Target: the bacterial endoribonuclease YbeY.

Target sequence: MDVKEVENWTIKCLGELGYEDTEMSVLLVSDEHIRDLNRRYLSRDRPTNVISFSQQEGMGPAGNHLGDVVISIDTAKTEAMEAGMDMRSRLVELLVHGICHLAGYEHEGVDDVQAKEMARVEKMLIQKIKGY

Starting nanobody (residues numbered sequentially along each chain): QVQLQESGGGSVQAGGSLRLSCVASGSIFSSFAFDWYRQAPGKQRELVAGISIGGSTNYGDFVKGRFTISRDNAKNTVYLQMDSLKPEDTAVYYCAASTPDSGNHLSRYWGHGTQVTVSS

The two are predicted to dock like this:
């Protein structure tokens, strides 16, 4: 897995969403690390594939920072194998999903129009990354 | 939404102590996990201490038992007790609050920061 490649995907997504001069963090971690985060912040003592933290309004860090996306490499690998897809494709899916949440899209607890809009944006971003 | 205001920073000699406070207003205090972060000039922001919704604590490796995070739900306040301070602890300290909003997504809010300066 090439960290520079993930950086390039992230920059492309931010550009497509109109986030010029905006930063965000992507952390690629183990199941043990993400299990710890899931327990501490979501009260679930188990691994998961992705956790995102959107930066809300406040006087926090200077500059434009959208938030953090944390992805478990271990869970992503397992999910890719189970779905019969390559690891890079699964990472793209998880990254795009996390970025969309940071950008304010939702698919749970919203109406069908909002959920379909998120799915449309996810599909568009994945296509842009993969060169479709 | 929640607003966070840090206080208790200042200047102290090496080996001294400071107690930082973070007062939260707005949303329900008990539904948030809290963290203290610090950022020195030219450095990346780093986690100092965290306290979960359930009260479990965690600390950055550099703390080595010198700092203690706590929360007082009745006062809507999170504390960072800082003992045995070193010049390397000089930084702006920020309070952060995180709460689940859907699925695996959290909203995180930040305070304005309070300066801690430790003289040798």
């Amino acid at each position: 897995m090439d960290v520079k490649e993930v950086e390039n995907w992230t920059i492309k997504c931010l550009g497509e969403l109109g986030y010029e001069d905006t930063e965000m963090s992507v952390l690629l971690v183990s199941d043990e690390h993400i299990r710890d985060l899931n327990r501490r912040y979501l009260s679930r003592d188990r691994p998961t594939n992705v956790i995102s933290f959107s930066q809300q309004e406040g006087m926090g860090p200077a500059g434009n920072h959208l938030g953090d996306v944390v992805i478990s490499i271990d869970t992503a690998k397992t999910e890719a194998m189970e779905a019969g897809m390559d690891m890079r494709s699964r990472l793209v899916e998880l990254l795009v999903h996390g970025i969309c949440h940071l950008a304010g899209y939702e698919h749970e607890g919203v109406d069908d129009v909002q959920a379909k809009e998120m799915a449309r944006v996810e599909k568009m971003l994945i296509q842009k990354i993969k060169g479709y | 939404q929640v607003q966070l205001q840090e206080s208790g920073g200042g200047s102290v000699q090496a080996g001294g102590s400071l107690r930082l406070s973070c007062v939260a207003s707005g949303s329900i205090f008990s539904s948030f996990a809290f963290d203290w972060y610090r950022q020195a000039p030219g450095k990346q922001r780093e986690l100092v201490a965290g306290i979960s919704i359930g009260g479990s604590t965690n600390y950055g490796d550099f703390v080595k038992g010198r700092f203690t995070i706590s929360r007082d739900n009745a006062k809507n306040t999170v504390y960072l007790q800082m003992d045995s301070l070193k010049p390397e602890d000089t930084a702006v300290y920020y309070c952060a609050a995180s709460t689940p909003d859907s699925g695996n997504h959290l909203s995180r809010y930040w305070g304005h920061g309070t300066q801690v300066t430790v003289s040798s």

All structures and binding effects described here were computed, and none was measured.

## S98Q + R108H

S98Q + R108H, both in the binder's CDR3, was predicted to bind far more weakly than the starting design. S98 had rested against target Y41, while R108 had lain against target F53, paired its backbone with S54 and Q56, and formed a salt bridge with D68. The variant could not be placed reliably on the target, so its contacts were unknown and neither substitution could be singled out.

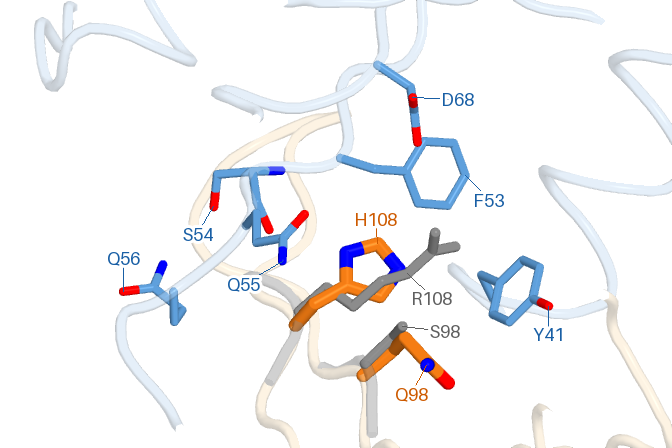
S98Q + R108H with target Y41, F53, S54, Q55, Q56 and D68; old side chains are gray, new ones orange and target residues blue. Each close-up shows one of several predicted models, with close polar atoms joined by dashes; the discussion ignores those that don't recur across predictions.

## N104Q

With N104Q in CDR3, the modelled interface deteriorated sharply. The asparagine had hydrogen-bonded to target R44, T48 and the V50 backbone, and touched L42 and I51. Glutamine kept the T48 and V50 bonds and reached N49, but lost R44, L42 and I51. Binder S107 also lost its hydrogen bond to target Q56. The site seemed to depend on exactly where the amide sat.

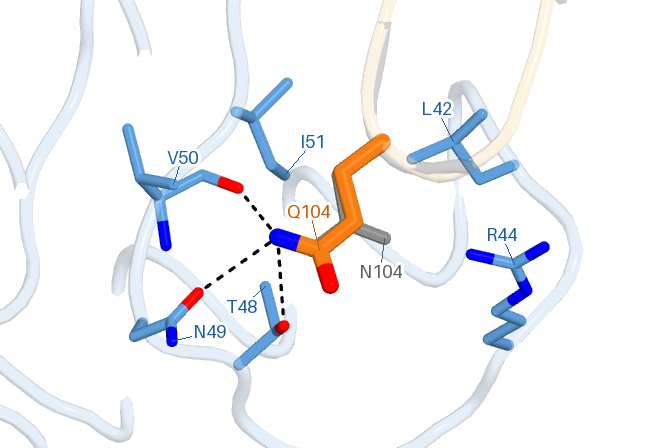
N104Q with target L42, R44, T48, N49, V50 and I51.

## S102I + L106V

The CDR3 variant S102I + L106V underperformed the starting design in silico. Isoleucine, which has no hydroxyl, traded the serine's hydrogen bond to target E106 for contact with E108. Valine still met target Y41, L42 and F53, as leucine had, but backbone bonding to S54 was reduced and neighboring binder residues lost contacts. Either substitution could have been responsible.

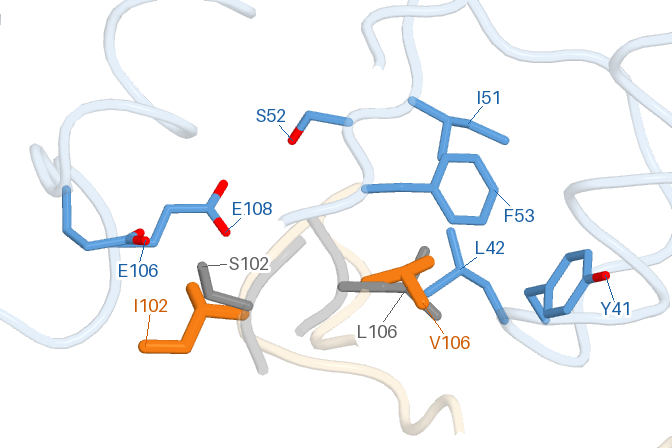
S102I + L106V with target Y41, L42, I51, S52, F53, E106 and E108.

## S102T + R108Q

S102T + R108Q was inferior to the starting design by the score. Threonine preserved the hydrogen bond to target E106. Glutamine kept the F53 contact and backbone pairing but, being neutral, gave up the salt bridge with target D68. Binder residues 105 to 107 also lost hydrogen bonds to target S54 and Q56. The missing charge was a plausible cause, though it was not tested alone.

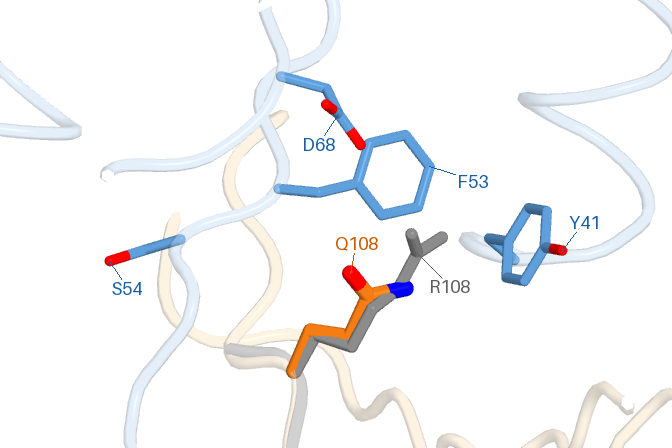
R108Q with target Y41, F53, S54 and D68.

## Y109F

Y109F, at the end of CDR3, left predicted binding about the same and was not kept. Both rings lay against target Q56, suggesting that the tyrosine hydroxyl contributed little.

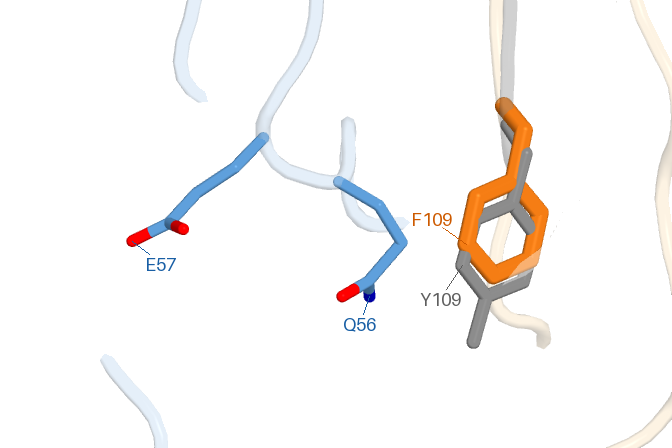
Y109F with target Q56 and E57.

## D101R

D101R in CDR3 was predicted to bind more tightly than the starting design and became the current lead. The aspartate had made no consistent target contact, and the arginine only grazed Q56. Meanwhile, binder H105 lost contact with target L102, and binder L106 lost a hydrogen bond to target S54. These contacts did not explain the gain, although a positive charge may have suited the acidic target residues near this loop, E106 and E108.

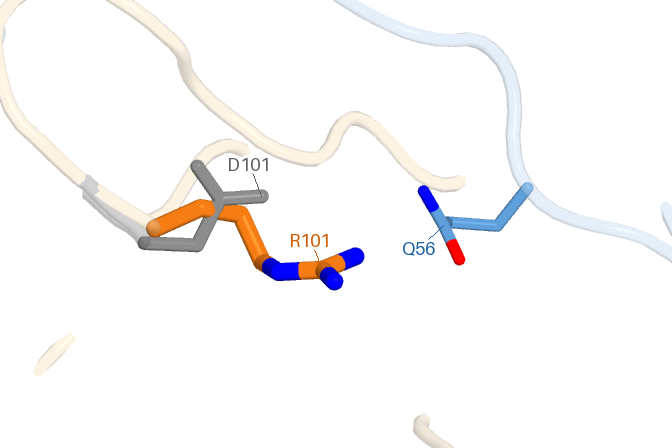
D101R with target Q56.

## L106R

L106R was far inferior to the current lead by the score. The leucine had nestled among target Y41, L42 and F53 while its backbone paired with S52 and S54. No reliable binding arrangement emerged with arginine, probably because a long, charged side chain suited this hydrophobic patch poorly.

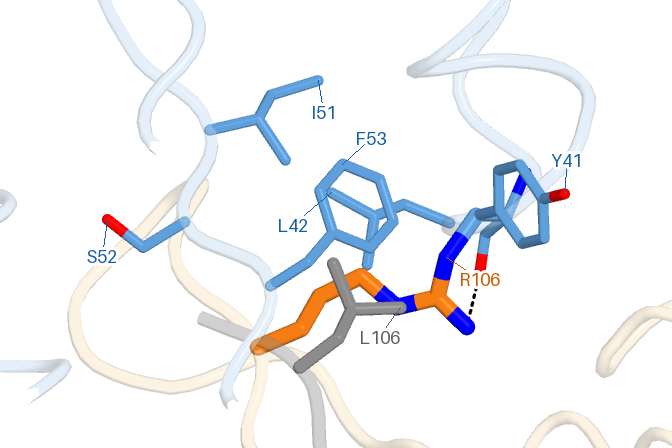
L106R with target Y41, L42, I51, S52 and F53.

## L106H

L106H was predicted to bind much more weakly than the current lead. Here too, the binder's position on the target was uncertain. Histidine is shorter than arginine and mostly neutral, so the result suggested that the patch around target Y41, L42 and F53 disfavored polarity even without a full charge.

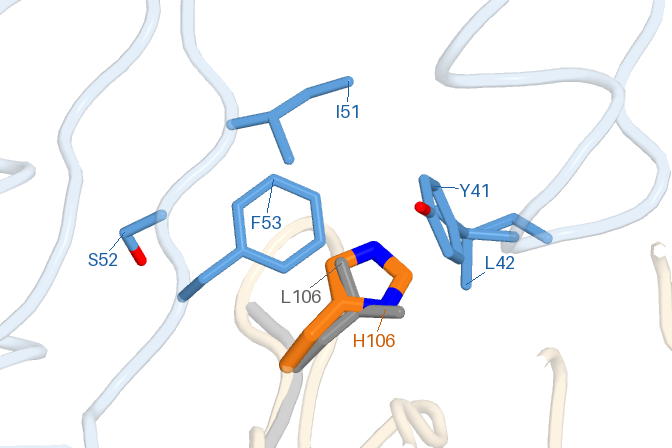
L106H with target Y41, L42, I51, S52 and F53.

## N104Y + H105L

The modelled interface deteriorated with N104Y + H105L in CDR3. Tyrosine spread across target L42, R44, T48 and I51 and hydrogen-bonded to R46, but lost the asparagine's bonds to R44, T48 and V50. Leucine stayed against target S52 and H101 without the histidine's hydrogen bonds to S54 and E106. Added nonpolar contact apparently did not make up for the lost polar network, though the cost could not be divided between the substitutions.

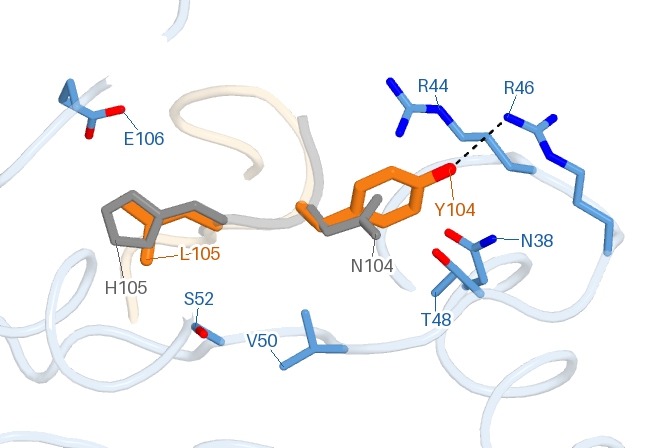
N104Y + H105L with target N38, R44, R46, T48, V50, S52 and E106.

## S52N + G103D

S52N + G103D, in CDR2 and CDR3 respectively, performed on a par with the current lead in silico and was not kept. The asparagine only brushed target R40, which the serine had rested against. The aspartate replaced the glycine's backbone hydrogen bond to target R44 with a salt bridge, but sat near the like-charged E108. Binder R101 also gained a salt bridge with target E106. Attraction and repulsion may have cancelled.

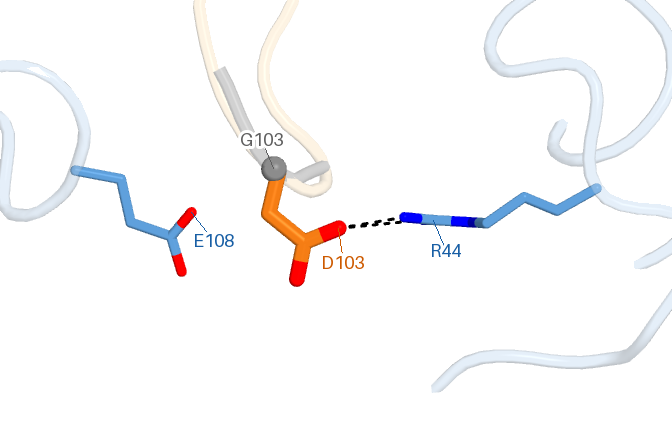
G103D with target R44 and E108.

## A33V + S52T

With A33V + S52T, the modelled interface improved, and this variant became the current lead, retaining D101R. Binder position 33, in CDR1, still touched target Y41, and binder position 52 still touched target R40. With no new partners to explain the gain, the slightly larger, β-branched side chains may simply have fitted more snugly against this helix. Neither was tested alone.

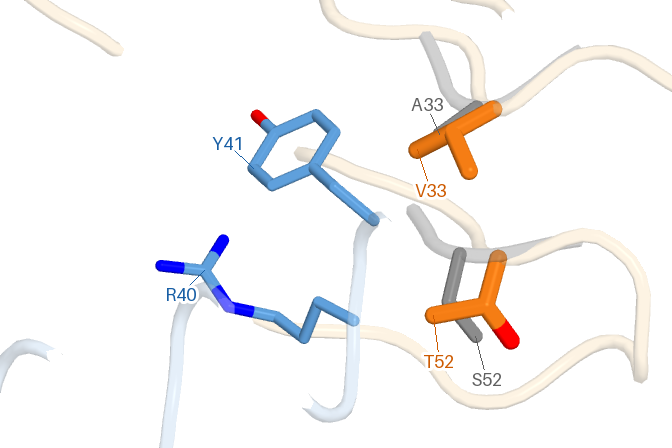
A33V + S52T with target R40 and Y41.

## D35E

D35E in CDR1 underperformed the current lead in silico. Glutamate kept the aspartate's hydrogen bond to target Y41 and added a salt bridge with R40. However, binder N58 lost its hydrogen bond to target R40, and binder G111 lost its backbone pairing with target G60. The longer side chain may have shifted the binder enough to outweigh the new ion pair.

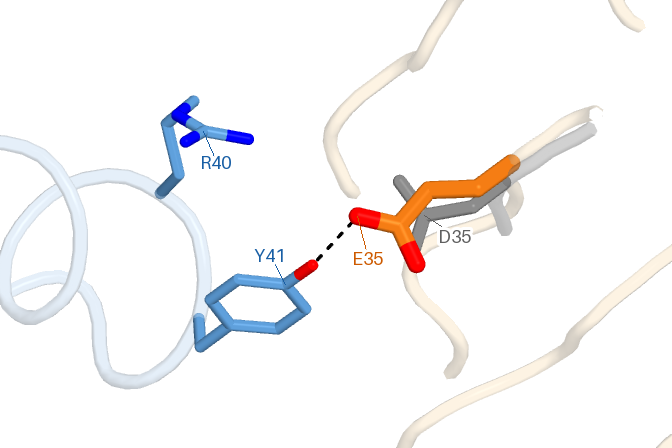
D35E with target R40 and Y41.

## N58Y + P100K

N58Y + P100K was superior to the current lead by the score, and both substitutions were carried forward. In CDR2, tyrosine gave up the asparagine's hydrogen bond to target R40 but stayed against it, and aromatic rings often pair well with arginine. In CDR3, lysine kept the proline's contact with target L42, though it lay near the like-charged R44. Binder H105 gained a hydrogen bond to target H101, while binder N104 lost touch with target L42 and I51. These mixed changes did not reveal which substitution helped.

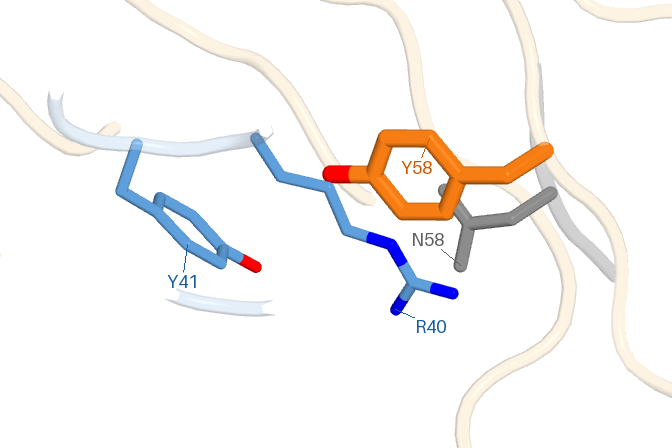
N58Y with target R40 and Y41.

## H105Y

H105Y was predicted to bind more weakly than the current lead. Tyrosine still touched target S52 and H101, but the histidine's hydrogen bonds to S54, H101 and E106 disappeared. Binder N104 regained contact with target I51. Together with the earlier leucine variant, this suggested that the site favored the hydrogen-bonding ring nitrogens of histidine.

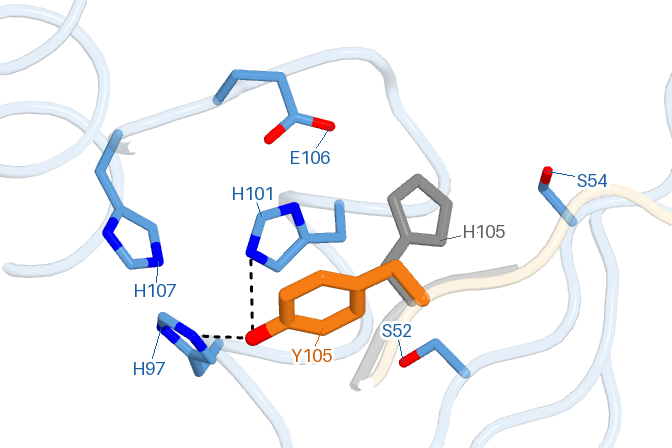
H105Y with target S52, S54, H97, H101, E106 and H107.

## L106I

L106I made no clear difference to predicted binding and was not kept. Isoleucine preserved the leucine's hydrophobic contacts and backbone pairing and also reached target I51, while binder R108 lost its salt bridge with target D68. The patch appeared to accept either aliphatic side chain of this size.

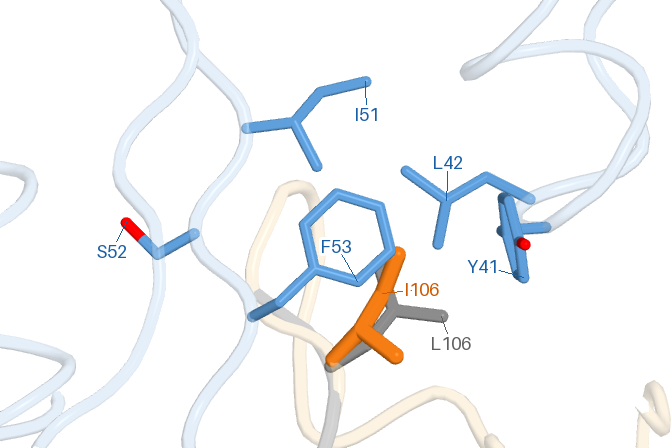
L106I with target Y41, L42, I51, S52 and F53.

## Final design

The best design overall carried A33V + S52T + N58Y + P100K + D101R. It was predicted to bind far more tightly than the starting design, with a confidently modelled interface in which binder R101 formed a salt bridge with target E106.

Final sequence: QVQLQESGGGSVQAGGSLRLSCVASGSIFSSFVFDWYRQAPGKQRELVAGITIGGSTYYGDFVKGRFTISRDNAKNTVYLQMDSLKPEDTAVYYCAASTKRSGNHLSRYWGHGTQVTVSS

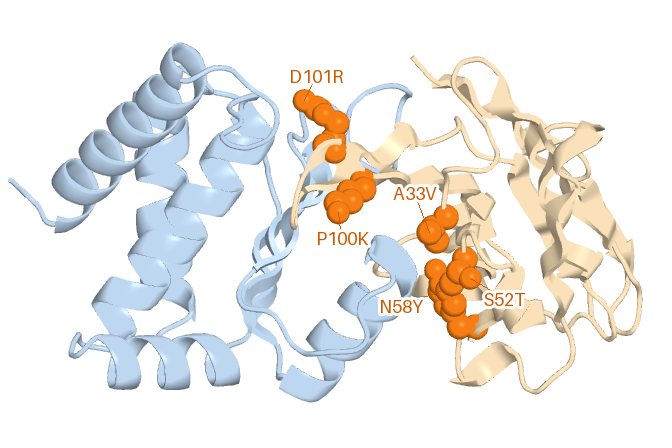
The final complex, with the target pale blue, the binder pale orange and the side chains that differ from the start as orange spheres.

## What the predictions favor

The predictions favor a CDR3 whose residues 104 to 108 pair backbones with the target from S52 to Q56. Within that stretch, they favor asparagine at 104 for target R44, T48 and V50; histidine at 105 for target S54, H101 and E106; and leucine or isoleucine at 106 for target Y41, L42 and F53. Arginine at 108 also appears useful, although it was only replaced in pairs and its salt bridge with target D68 was lost in one variant without a net cost.

Around this core, the modelled gains came from arginine at binder position 101, valine at 33 with threonine at 52 against target Y41 and R40, and tyrosine at 58 with lysine at 100. Position 109 accepts tyrosine or phenylalanine.

The predictions argue against polar or charged side chains at binder position 106, replacements that break the hydrogen bonds of 104 or 105, and lengthening the aspartate at 35. A new salt bridge alone is no assurance of tighter predicted binding.